Researcher: An aspartate, flanked by a threonine and an alanine, puts a negative charge in the binding site on our target, a prealbumin-like fold domain-containing protein from Lactobacillales. The binder is a nanobody.

Target sequence: KTGSVVLNKTDGDTGKTLAGAVFDLYKKNGTKIASGLTTDAKGQIKVNDLKPGDYYFVETAAPAGYELNDSKLNFTVELQTTAKVATVSATNAEKTGSVVLNKTDSD

Starting nanobody: QLQLVESGGGLVQAGGSLRLSCTASGSTKEMGWFRQGPGKEREFVASIFTSDGETYYVDSVKGRFTISRDNAKNTLYLQMNSLKSEDTAVYYCAAVPENSSFQRWHWGKGTRVTVSS

Computed backbone of the complex, before any changes:
Amino acid sequence: KTGSVVLNKTDGDTGKTLAGAVFDLYKKNGTKIASGLTTDAKGQIKVNDLKPGDYYFVETAAPAGYELNDSKLNFTVELQTTAKVATVSATNAEKTGSVVLNKTDSD
Amino acid sequence: QLQLVESGGGLVQAGGSLRLSCTASGSTKEMGWFRQGPGKEREFVASIFTSDGETYYVDSVKGRFTISRDNAKNTLYLQMNSLKSEDTAVYYCAAVPENSSFQRWHWGKGTRVTVSS
Repeated sequence: KTGSVVLNKTDGDTGKTLAGAVFDLYKKNGTKIASGLTTDAKGQIKVNDLKPGDYYFVETAAPAGYELNDSKLNFTVELQTTAKVATVSATNAEKTGSVVLNKTDSD
Repeated sequence: QLQLVESGGGLVQAGGSLRLSCTASGSTKEMGWFRQGPGKEREFVASIFTSDGETYYVDSVKGRFTISRDNAKNTLYLQMNSLKSEDTAVYYCAAVPENSSFQRWHWGKGTRVTVSS
């Protein structure tokens, strides 16, 4: 039995949806499930076919003009018979000052 | 495997126009354009959803760029008007395959747009 998750990505100040944020997905034990998952125009990443268990997302690239937020975003896929979708919320803060795209990732 | 082939890039003077196109080899949920300017991060430009035709744009291109799709030809277009030097970038066609369990964009090789002042 498998479940799914939706990550919702927004500007932390305005609530605007943010396309282009890139995440990797892990099991709680650190095993990488997927890489290069990118938010769509609605600010969403949808992942299907997940076995029940604990997981987390980590942002690896912020949308242009935003500060990276690489905090672990934990969620759980539960063992259930309903089509319940786990939901994860993520936010980015705009870079301050005159925004210039940062070519190097500063993790 | 989904393949994306872009065309239409080139050199244009500021204020001018270009039309980019991208043909996909398979079914998609969403197609769009990202761009990467010199020394800059890749940024979302515009996209269109296959099921309902809803379109989205980054603020900097609203009113100047128009995204559209010919469903019969499985071809995505980006009409770029009133071009500015800051629009200079490699433009990448991107698409999310219809049957993917993971929301991962597939990328074309890119087409260069240079806007001279």

How do the two meet?

Modeller: Numbering each chain sequentially, with no antibody scheme, that aspartate is target Asp40. The nanobody's third binding loop, CDR3, lies along the target's strands, with binder Gln103 and Trp105 touching Asp40. Binder Phe49 and Tyr56 rest against target Ala41 and Lys42. Every structure and outcome here comes from computation, with nothing measured in an assay.

Researcher: The first trial is Arg104Tyr, in CDR3. Where does it land relative to the start?

Modeller: Above it in predicted binding, so it becomes the current lead. Arginine hydrogen-bonds to the backbone of target Ser35, whereas tyrosine lies against target Gly36 and Leu37. A flat ring may suit the surface that glycine leaves open. Binder Ser101 also gains contact with target Asp49, while binder Gln103 loses its backbone pairing with target Thr38.

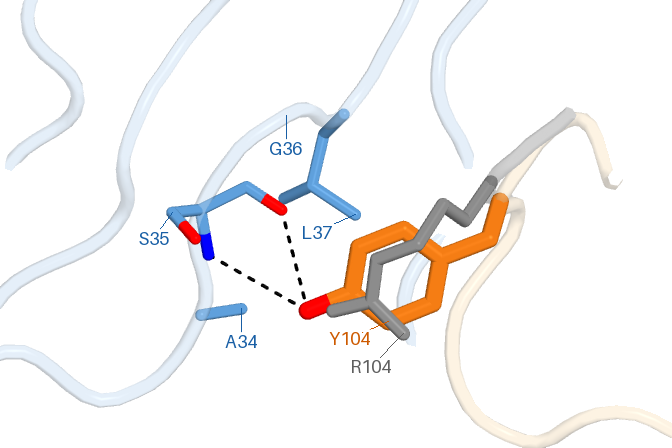
Arg104Tyr, with the old side chain gray, the new one orange, and target Ser35, Gly36 and Leu37 blue. Dashes in these pictures mark polar contacts in a single prediction; only those that persist from model to model count as bonds in the text.

Researcher: Any binding penalty from Val96Ile/Glu98Leu, earlier in that loop?

Modeller: None; the prediction is a bonus, and both swaps carry forward. Isoleucine grazes target Asp40, where valine has no steady contact. Neither glutamate nor leucine at 98 steadily touches the target. Removing a negative charge or adding nonpolar bulk might help, but the contacts explain little, and neither swap can take the credit alone.

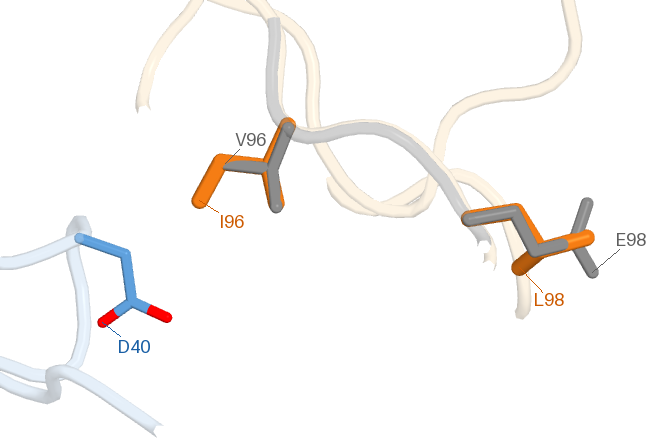
Val96Ile/Glu98Leu, shown with target Asp40.

Researcher: Would you keep or drop Tyr104Arg, which restores the arginine?

Modeller: Keep it; modelled binding improves. Arginine regains its bond to the backbone of target Ser35 while covering target Gly36 and Leu37, as tyrosine does. Binder Gln103 and Trp105 gain backbone bonds to target Thr38, though Gln103 loses its pairing with target Lys46 and binder Ser101 loses some packing. Since the preference has reversed, the swaps at 96 and 98 may alter how the loop sits.

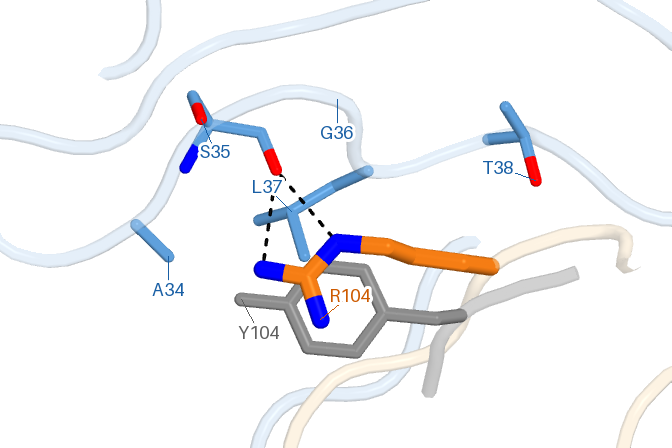
Tyr104Arg, shown with target Ser35, Gly36, Leu37 and Thr38.

Researcher: Is Ser47Phe, just before the nanobody's CDR2 loop, a better binder than the current lead?

Modeller: No, it is predicted to be far poorer, so serine stays. Serine only brushes target Ala41, and with phenylalanine the binder cannot be placed reliably. There may be too little room for a ring.

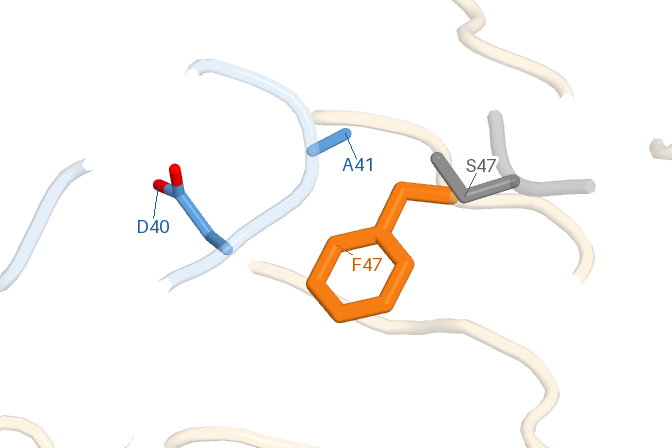
Ser47Phe, shown with target Asp40 and Ala41.

Researcher: Claim: Phe49Tyr, in CDR2, binds better than the current lead. Agree or disagree?

Modeller: Disagree; it is computed to bind far worse. Both rings lean on target Lys42, and tyrosine adds a hydrogen bond to target Asp40, so the contacts don't explain the drop. Perhaps stripping water from the hydroxyl and the carboxylate costs more than their bond repays.

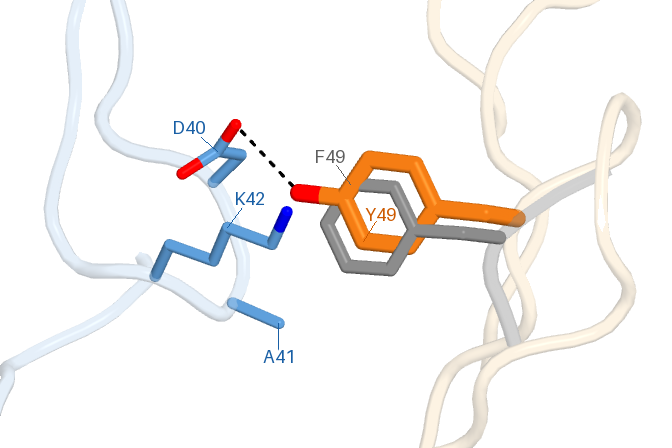
Phe49Tyr, shown with target Asp40, Ala41 and Lys42.

Researcher: Back in CDR3, where does Gln103His land relative to the current lead?

Modeller: Far below it in the predictions. Glutamine hydrogen-bonds to the backbone of target Thr38 and Gln44 and rests on target Ile45. Histidine keeps the Thr38 backbone pairing and the Ile45 contact, but bonds to target Asp40 and Lys46 instead of Gln44. Binder Ile96, Arg104 and Trp105 all lose contacts, suggesting that the rigid ring fits at its neighbours' expense.

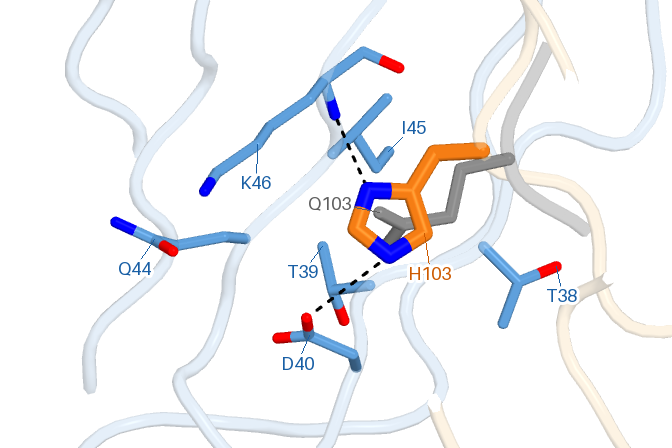
Gln103His, shown with target Thr38, Asp40, Gln44, Ile45 and Lys46.

Researcher: Any binding penalty from Trp105Arg, further along the loop?

Modeller: None; binding is expected to improve, and this becomes the current lead. Both residues touch and bond to target Thr38, and both bond to the backbone of target Thr39. Arginine gives up tryptophan's packing against target Asp40, while binder Glu30 now touches Asp40 without their negative charges crowding together. The added positive charge may ease that repulsion, although Arg105 shows no salt bridge.

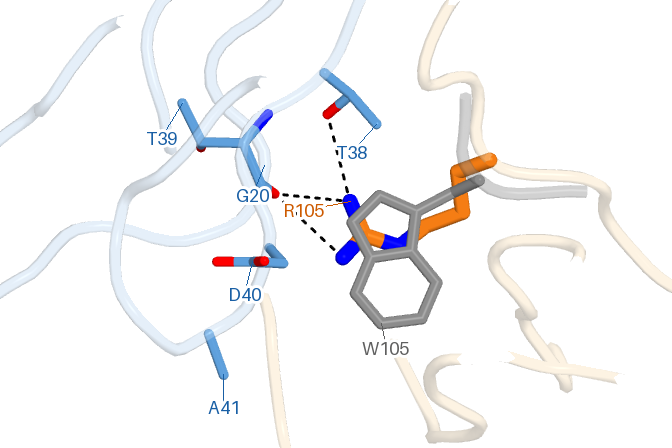
Trp105Arg, shown with target Thr38, Thr39 and Asp40.

Researcher: Would you keep Gln103Gly or drop it?

Modeller: Drop it; predicted binding suffers badly. In the current lead, glutamine bonds to the backbone of target Thr38, Gln44 and Lys46 and lies against target Ile45. The glycine variant has no dependable placement. Losing the side chain probably removes an anchor and makes the loop more flexible.

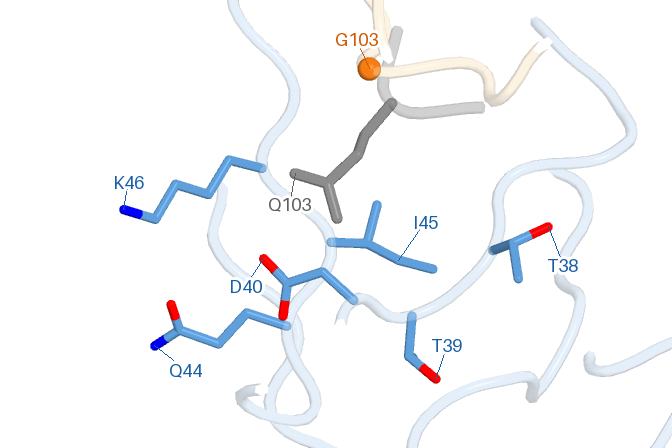
Gln103Gly, shown with target Thr38, Gln44, Ile45 and Lys46.

Researcher: Does Arg104Lys make a better binder than the current lead?

Modeller: No, a poorer one, as modelled. Lysine retains the positive charge and the bond to the backbone of target Ser35, but loses contact with target Gly36. Arginine's broad, flat tip may cover that strand better than lysine's small amine.

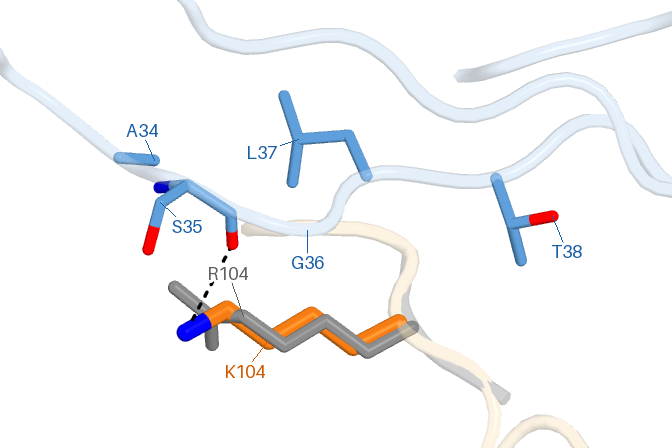
Arg104Lys, shown with target Ser35, Gly36 and Leu37.

Researcher: Claim: Arg105Met improves on the current lead. Agree or disagree?

Modeller: Disagree; it is predicted to bind worse. Methionine still touches target Thr38, but lacks arginine's hydrogen bonds to that residue and to the backbone of target Thr39. The charges of binder Glu30 and target Asp40 also come close again, which fits the idea that Arg105 eases their conflict.

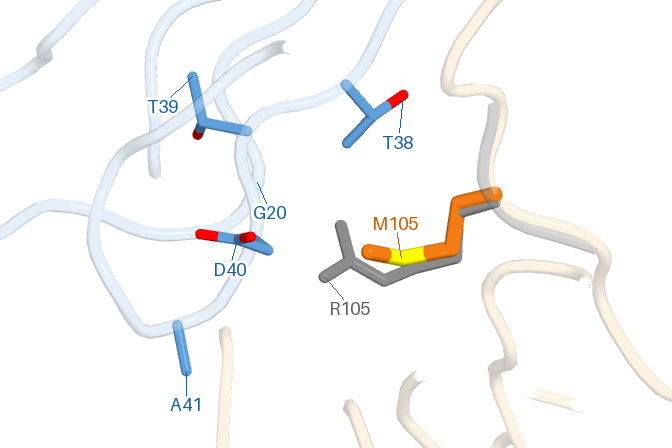
Arg105Met, shown with target Thr38, Thr39 and Asp40.

Researcher: Where does Phe49Val land relative to the current lead?

Modeller: Below it in computed binding. Phenylalanine here spans target Asp40, Ala41 and Lys42, while the shorter valine only skims the latter two. The salt bridge from binder Lys29 to target Asp40 disappears, and binder Glu30 brings its negative charge near that aspartate. The ring seems both to fill space and to help position its neighbours.

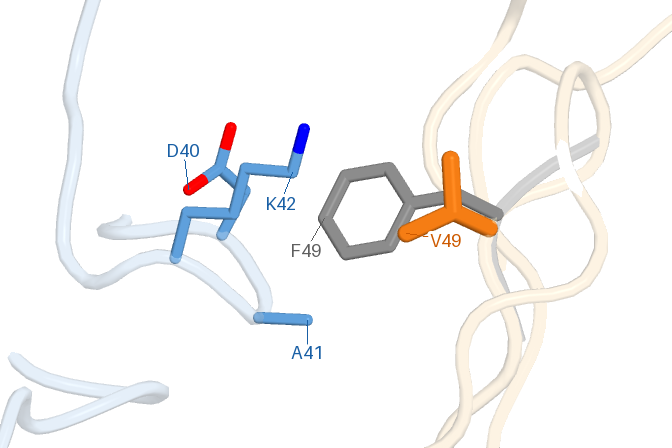
Phe49Val, shown with target Asp40, Ala41 and Lys42.

Researcher: Any binding penalty from Arg104Tyr, now that the binder carries Ile96, Leu98 and Arg105?

Modeller: Yes, a large predicted penalty. Arginine engages target Ser35 and Gly36, whereas the tyrosine variant finds no convincing position on the target. The same swap helps in the starting design, so its value appears to depend on the rest of the loop.

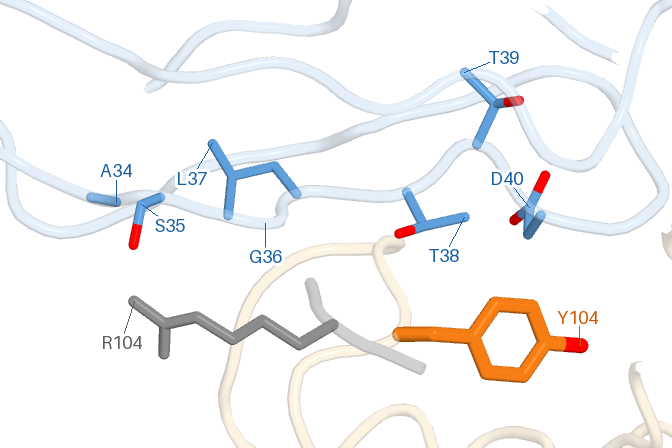
Arg104Tyr, shown with the target stretch from Ala34 to Asp40.

Researcher: Would you keep Ile96Tyr or drop it?

Modeller: Drop it; modelled binding falls sharply. Isoleucine sits against target Asp40, and with tyrosine the arrangement of the complex is too uncertain to assign contacts. A large ring near the base of CDR3 may crowd the interface or distort the loop.

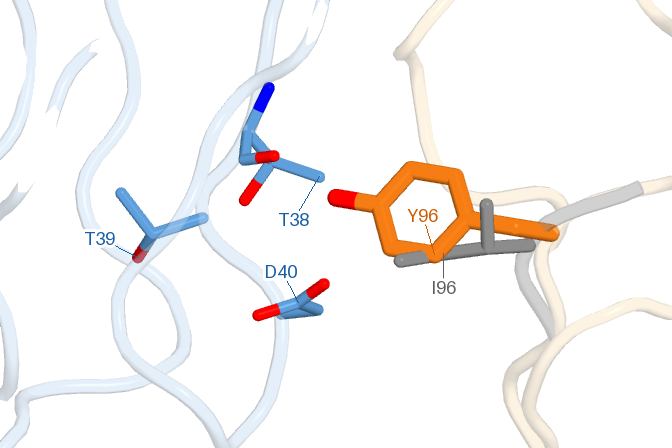
Ile96Tyr, laid onto the earlier design's pose, with target Thr38, Thr39 and Asp40.

Researcher: Is the Ile96Arg/Gln103Ala version a better binder than the current lead?

Modeller: No, it is expected to be much poorer. The original residues contact target Asp40 and the neighbouring strands, but this variant cannot be positioned with confidence. Arginine might seem a natural partner for aspartate, yet it is longer than isoleucine, and alanine cannot make glutamine's side-chain bonds. Either swap, or both, could be responsible.

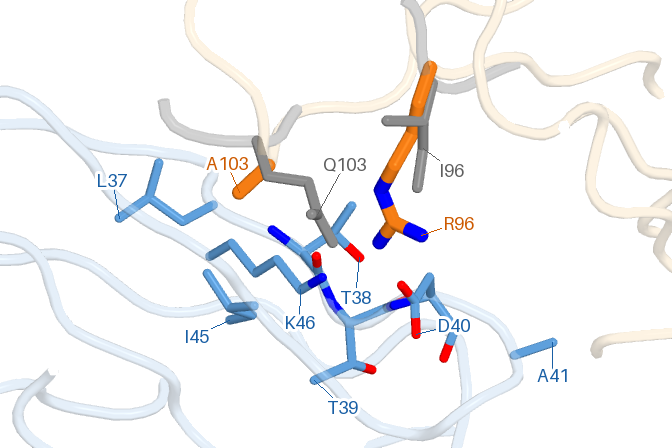
Ile96Arg/Gln103Ala, laid onto the earlier design's pose, with target Thr38, Asp40, Ile45 and Lys46.

Researcher: Claim: Asp52Ala, in CDR2, binds better than the current lead. Agree or disagree?

Modeller: Disagree; predicted binding is far worse. Aspartate makes only glancing contact with target Lys42, and alanine has no steady partner. Yet the binder shifts, and its Ser101 loses hydrogen bonds to target Asn48 and Asp49. Attraction to Lys42 may help orient the nanobody, but so faint a contact hardly explains the size of the loss.

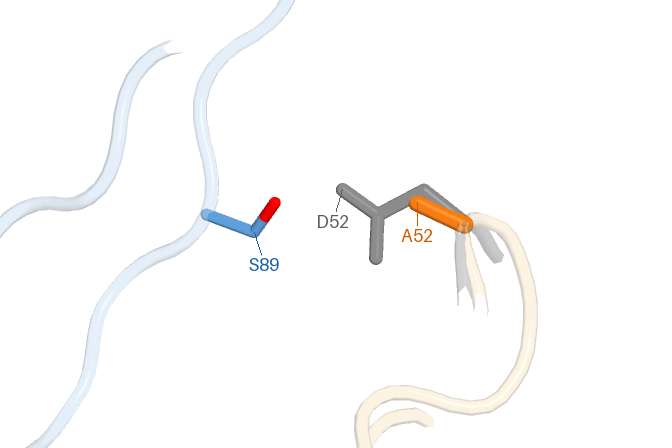
Asp52Ala, with the old binder laid onto the new pose and target Ser89 drawn.

Researcher: Where does Phe102Trp, in CDR3, land relative to the current lead?

Modeller: Far below it, by prediction. Phenylalanine nestles into a hydrophobic patch of target Ile33, Ala34, Leu37 and Val47. With tryptophan, no trustworthy arrangement emerges. Its larger double ring may not fit that patch.

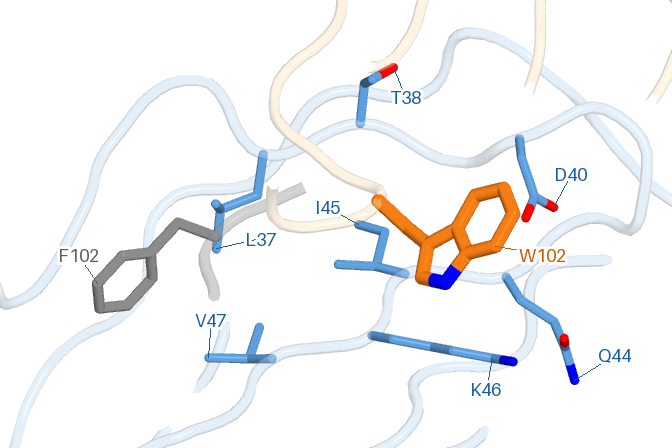
Phe102Trp, shown with target Leu37, Ile45 and Val47.

Researcher: Which design is best overall?

Modeller: The one carrying Val96Ile/Glu98Leu/Trp105Arg, with arginine restored at 104. It has a confidently modelled interface and is predicted to bind far better than the start.

Final nanobody: QLQLVESGGGLVQAGGSLRLSCTASGSTKEMGWFRQGPGKEREFVASIFTSDGETYYVDSVKGRFTISRDNAKNTLYLQMNSLKSEDTAVYYCAAIPLNSSFQRRHWGKGTRVTVSS

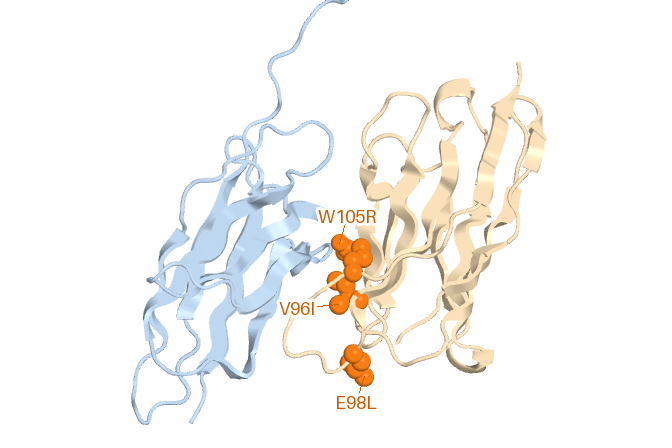
The whole final complex, with the target pale blue, the binder pale orange and the side chains that differ from the start as orange spheres.

Researcher: What does this target want from a binder?

Modeller: The predictions favor a CDR3 that follows the target's strands. Binder Ser101 pairs with the backbone of target Asn48, phenylalanine at 102 covers the hydrophobic patch, and glutamine at 103 bonds to the target's backbone. Arginine suits 105, bonding to target Thr38 and Thr39 beside the acidic Asp40. It also suits 104, over target Ser35 and Gly36, once the binder has Ile96 and Leu98, which are favored as a pair.

Around target Asp40, Ala41 and Lys42, they favor a binder with a small serine at 47, a nonpolar phenyl ring at 49 and aspartate at 52. They argue against larger rings at 47, 96 and 102, a hydroxyl or a shorter side chain at 49, and histidine or glycine at 103. In this loop they also disfavor lysine or tyrosine at 104, and methionine at 105, which keeps the packing but gives up the charge and hydrogen bonds.